Q: The target is a rubrerythrin diiron-binding domain-containing protein from unclassified Candidatus Omnitrophota.

Target sequence: MNIFDYAMQIEKEGEALYQSFAKDSPQKGLATIFTGLAEQEHKHYKTFKKMKYSEGTESIDTPFLDNVKSIFTEWKKEKHKFKFKISQADLYRKALDIEQKSIDLYMEKSKEVDSDKQRQIFKKIANEEKSHYEIMENIIEFITKPERWVEHAEFSKIGEEY

Starting minibinder: MDYDIEALEKIILKAFKEARADEKKLEEVRKSIFSRLREFLKEFKSTGSFSDEERDEFQTLAFLLIFLAFQLKQLRRRQ

Predicted starting complex, target first:
Amino acid sequence: MNIFDYAMQIEKEGEALYQSFAKDSPQKGLATIFTGLAEQEHKHYKTFKKMKYSEGTESIDTPFLDNVKSIFTEWKKEKHKFKFKISQADLYRKALDIEQKSIDLYMEKSKEVDSDKQRQIFKKIANEEKSHYEIMENIIEFITKPERWVEHAEFSKIGEEY
Amino acid sequence: MDYDIEALEKIILKAFKEARADEKKLEEVRKSIFSRLREFLKEFKSTGSFSDEERDEFQTLAFLLIFLAFQLKQLRRRQ
């Protein structure tokens, strides 16, 4: 499996994850946000698909890529094993782990590819996944501490570091 | 606030889909959402409760603010 096939798989799984969050959301506004995140993951999938067919690559089979696949596979297995209901915040926290691993993979690959075009695309998508991580982190905080989140956001000027 | 919530959602989602969103307009929307959230928080401290409709509006605005803030950050990072 080459790197673009692997990236396409990761993005497809992320799309499905956010679609599931949107479907199960108890709040319409949050469902809308998850739908938007799923659409961004789909755009990433299409970007990697275009890179695969436009530039051609050899198959890359490295221990790092196997470790990332193993993490997704293990997460699915453990979700099935748990008979306890997971709080919504706990479920969303699992998305943080997936986003962090996607960020790390794409940043690492941006340093390894020979093409400047491929490097820039990996960096761009990694930064977009970092935005998803930050969005999910703040959603979780709001769900658990909504009053404190609003006061903290005002003083911290959320999004100020443009 | 110059916009109702449905209009704010459309503006934000359009900006999410387009690479060349009007950054000045989006910043005005962010400030308006934040101001409205402060009004809700002030009302909550006064009354001790939200109706179901007030809670839904408060939550929708908070999620829109989170989304908009980080989409603006992402947009500016590319420039």

A: All structures and binding effects here are computed predictions, not experimental measurements.

Q: What does F16Q+F34Y+L37S do to the binder?

A: The calculation disfavors it. Originally, F34 in helix 2 rests against target A153 and E154, L37 grazes target V150, and F16 has no stable contact. The variant cannot be placed reliably on the target. Making these side chains more polar may weaken the binder's own packing, but no single substitution can be blamed.

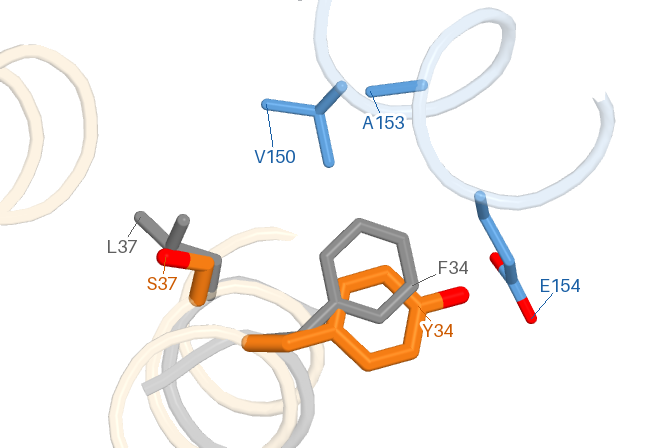
F34Y and L37S overlaid on the earlier pose near target V150, A153 and E154, with old side chains gray, new ones orange and target residues blue. Dashes in these pictures mark polar contacts in a single prediction; the text follows the consensus of the predictions, so the two can differ.

Q: And R38N+F63T?

A: This is disfavored too. Binder R38 forms a salt bridge with target E154, and F63 in helix 3 nestles among target Q27, L30, I139 and F142. The variant's placement is uncertain, but a small, polar threonine would probably fill that largely hydrophobic site poorly.

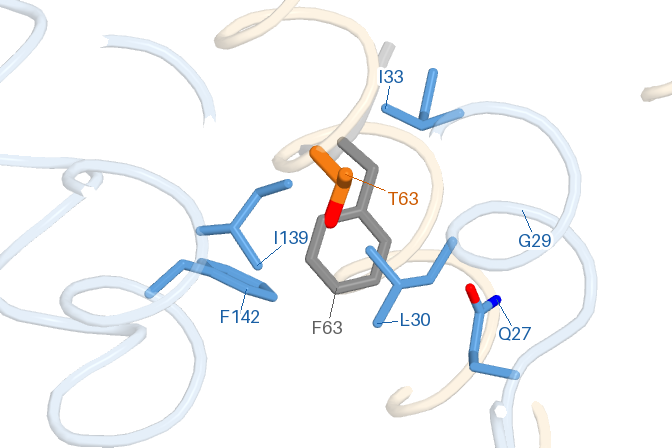
F63T overlaid on the earlier pose near target Q27, L30, I139 and F142.

Q: How does R30K+S35A+Q59Y fare?

A: It is favored and becomes the best design so far. Binder position 30 still brushes target I158, and position 35 still has no regular partner. Y59 meets target F142 as the glutamine did. An aromatic ring may suit that neighbor better, though the unchanged partners leave the gain unexplained.

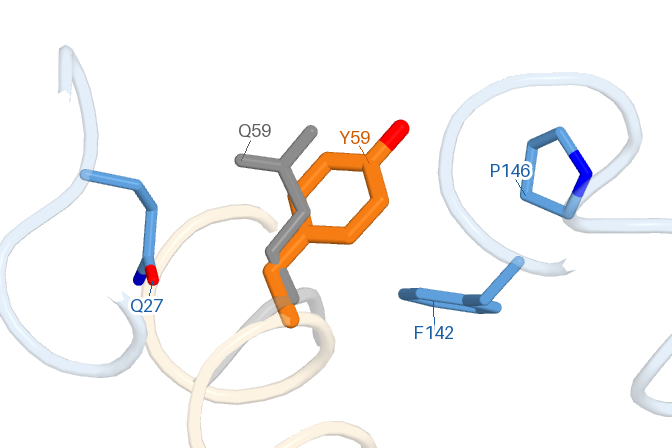
Q59Y near target Q27, F142 and P146.

Q: What about adding E6I+S51T?

A: The calculation favors the pair, so both carry forward. Neither position, in helix 1 and a loop respectively, touches the target consistently before or after. Binder Q71 gains a hydrogen bond to target Q40, so the benefit may be indirect.

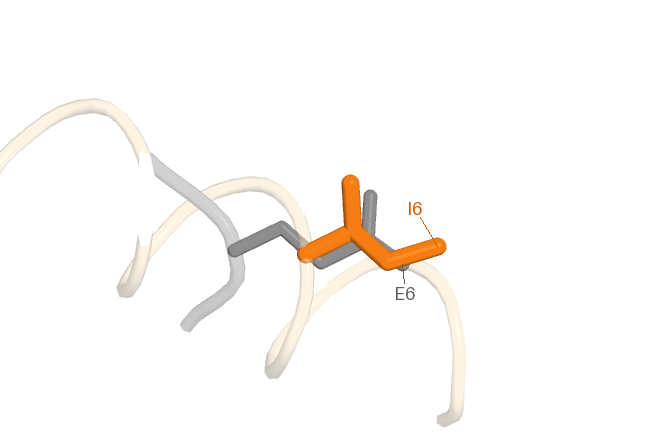
E6I with the old binder overlaid on the new pose and no target residue close enough to draw.

Q: What happens with R38M+L64Q?

A: It is disfavored relative to the best design so far. M38 gives up the salt bridge to target E154 and only skims target V150. In helix 3, Q64 retains leucine's contact with target F72 and adds W75, but a polar amide may be a poor match for those rings. Binder T60 also loses its hydrogen bond to target Q27.

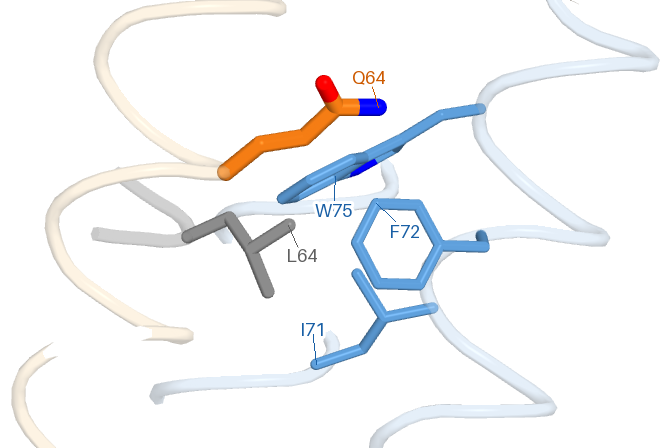
L64Q near target I71, F72 and W75.

Q: And E23A+D56Y+R78A?

A: Strongly favored by the calculation, this becomes the best design so far. Binder E23, D56 and R78 each sat near a like charge: target E160, E78 and K124, respectively. The substitutions remove those pairings, at the cost of R78's salt bridge to target D61. Y56, in helix 3, now lies against target Q27, W75, K79, H80 and F82, while binder I5 and L8 reach target F72. Less repulsion and broader packing plausibly both contribute.

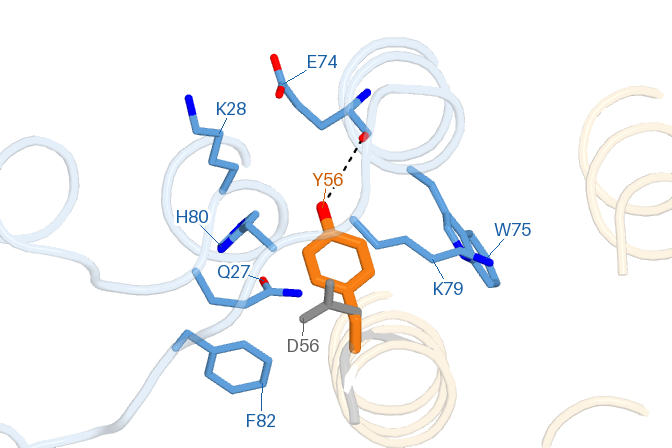
D56Y near target Q27, W75, K79, H80 and F82.

Q: What comes of Y56D+F67Y+K73M?

A: The calculation strongly disfavors it. D56 hydrogen-bonds to target H80 but loses the ring's contacts with target Q27, W75 and F82. Y67 keeps target I33 and I71, exchanging F64 and N67 for V68. M73 trades a salt bridge with target E160 for packing around target E134 and I135. The result fits a useful role for Y56 without isolating it.

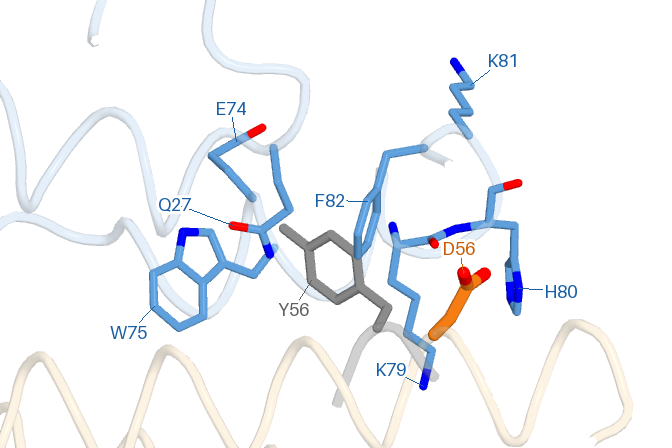
Y56D near target Q27, W75, K79, H80 and F82.

Q: How about T60H+L72V?

A: This pair is disfavored. Binder H60 stays against target W75 but lacks threonine's hydrogen bond to target Q27, and V72 loses leucine's light touch on target Y162. The bulkier histidine may fit this part of helix 3 less well.

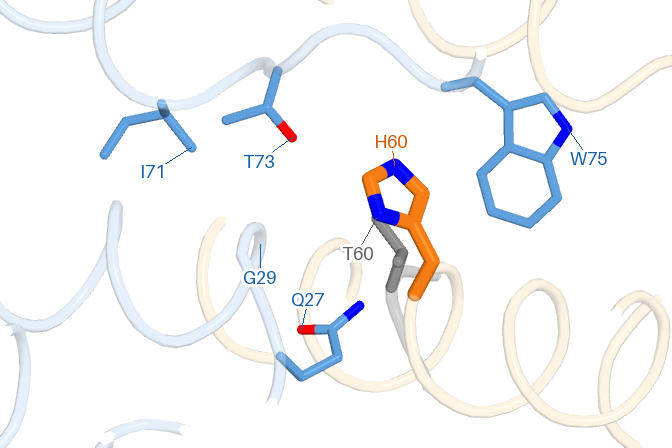
T60H near target Q27, I71 and W75.

Q: What does L41R+K73Q+R77F do?

A: It is disfavored by the calculation. In helix 2, R41 keeps leucine's contact with target V150, drops E147 and forms a salt bridge to target E151, which binder K45 loses. Q73 and F77 have no lasting partners, forfeiting salt bridges to target E160 and E134. This acidic surface probably suits the original basic residues better.

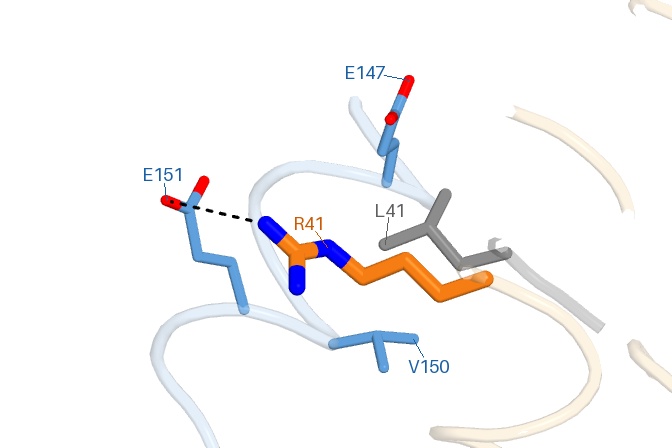
L41R near target E147, V150 and E151.

Q: And I5L+R38Q+F70L?

A: The calculation disfavors this set. Binder L5 keeps target W75 but loses F72, and Q38 swaps the salt bridge for a hydrogen bond to the backbone of target V150. L70 retains target E134 and I135 but lacks phenylalanine's contacts with target S131, N138, K157 and I158. Leucine may be too small to span that site.

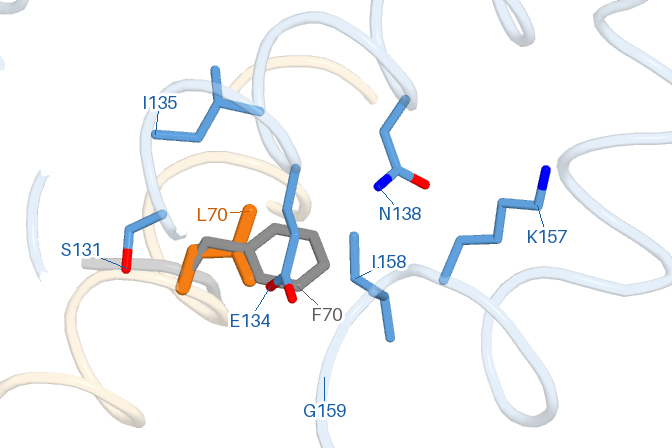
F70L near target S131, E134, I135, N138, K157 and I158.

Q: Where does T60N+L65Y lead?

A: To a strongly disfavored design. N60 preserves threonine's contacts with target Q27 and W75, while Y65 presses on target W149, which leucine only grazed. These local contacts do not explain the drop. Binder F16 loses target L65 and binder E27 loses target E161, hinting at a wider shift.

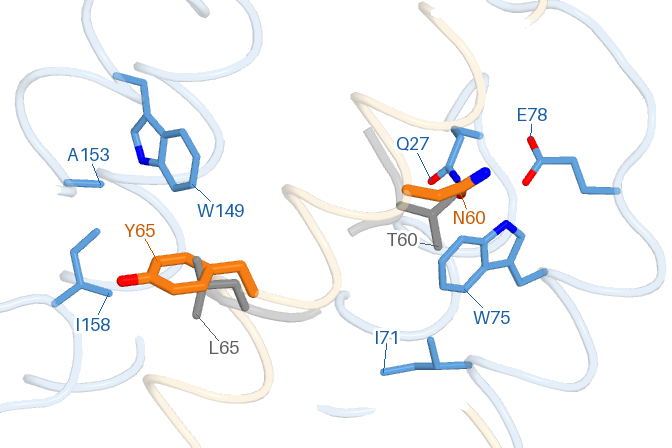
T60N and L65Y near target Q27, W75, W149 and I158.

Q: What about A19G+K73M?

A: It is disfavored. Loop position 19 has no persistent target contact either way, though glycine could loosen the binder. M73 lies against target S131, E134 and G159, giving up lysine's contacts with target E160 and Y162. Each replacement of K73 has lost the E160 salt bridge in a disfavored design, suggesting the charge helps, although other substitutions always came along.

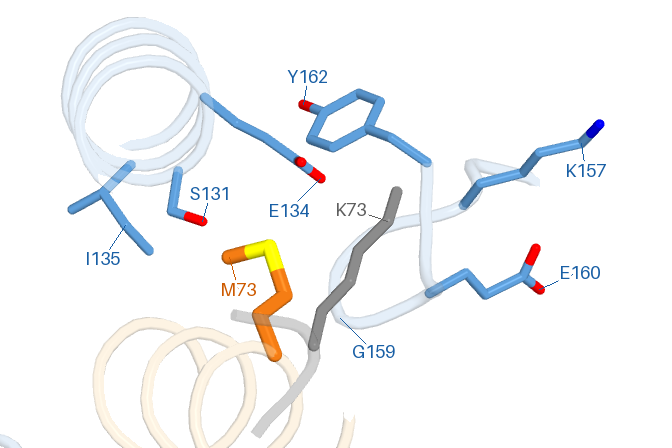
K73M near target S131, E134, G159, E160 and Y162.

Q: How does F16W+R76L come out?

A: The calculation disfavors it by a wide margin. In helix 1, the larger W16 keeps target L65 but moves from target F64 to P63. L76 loses arginine's contact with target Y162, and binder L8 separates from target F72. Tryptophan may disturb how helix 1 sits, but the two effects cannot be separated.

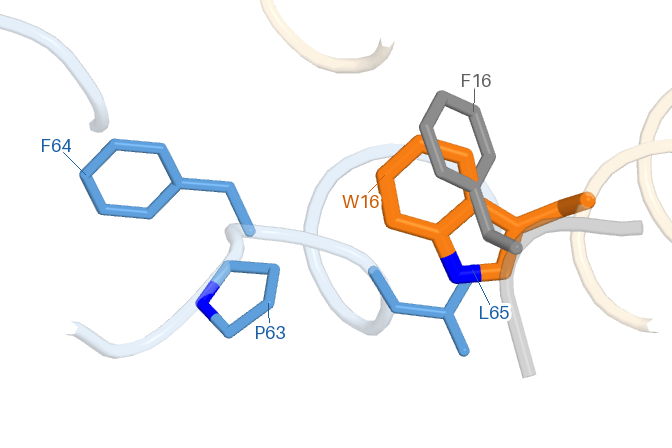
F16W near target P63, F64 and L65.

Q: And E27K+L37Y+R77L?

A: This is heavily disfavored. In the best design so far, E27 touches target E161, L37 meets target V150, and R77 pairs with target E134. The variant has no dependable predicted placement. Lysine might seem suited to acidic neighbors, but any benefit could be outweighed by crowding at position 37 or the lost charge at 77.

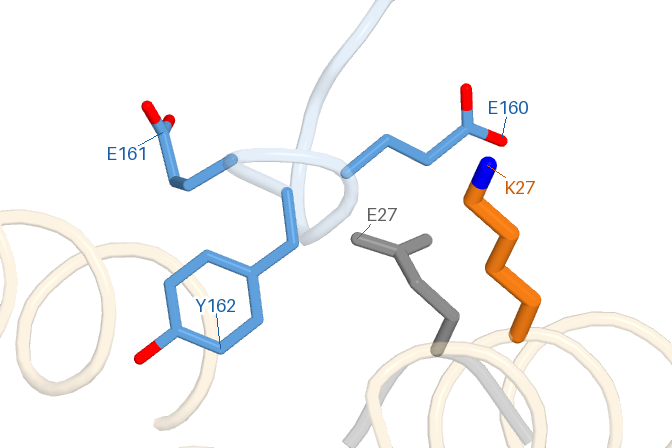
E27K overlaid near target E160, E161 and Y162.

Q: What is the effect of R38Q+L75F?

A: The calculation is about neutral, and the best design so far stays. Q38 loses the salt bridge to target E154, and F75 loses leucine's contact with target F64. Binder F70 and K73 pick up target G159 and E161, perhaps compensating. The R38 salt bridge thus appears dispensable, so earlier setbacks involving that position may owe more to the accompanying substitutions.

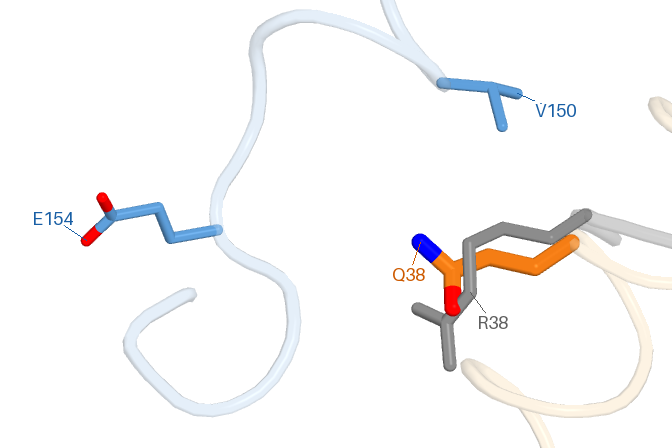
R38Q near target V150 and E154.

Q: Which design is best overall?

A: The one carrying E6I+E23A+R30K+S35A+S51T+D56Y+Q59Y+R78A. The calculation strongly favors it over the start and predicts its interface with confidence.

Final sequence: MDYDIIALEKIILKAFKEARADAKKLEEVKKSIFARLREFLKEFKSTGSFTDEERYEFYTLAFLLIFLAFQLKQLRRAQ

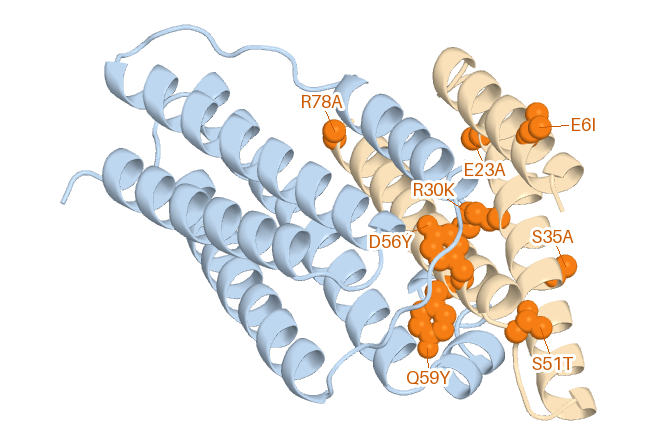
The final complex, with the target pale blue, the binder pale orange and side chains that differ from the start as orange spheres.

Q: What does this target want from a binder?

A: The predictions favor an aromatic and hydrophobic face on helix 3. Y56 covers target W75, H80 and F82, and Y59 meets target F82, F84 and F142. F63 sits by target L30 and I139, F67 by target I33 and I71, and F70 by target I135 and I158. Between the rings, L64 and I66 supply aliphatic packing, and the small T60 hydrogen-bonds to target Q27.

Hydrophobic side chains on the other helices extend that face: I5, L8 and I12 on target F72, F16 on target F64 and L65, F34 on target A153 and I158, and L37 and L41 on target V150. At the edges, the predictions favor basic K73 and R77 opposite target E160 and E134, while R38 seems less important.

They argue against placing like charges together, shrinking the central rings, making hydrophobic contacts polar, or adding bulk at binder positions 16, 37 and 65. Because every trial combines substitutions, these preferences for individual positions remain inferences.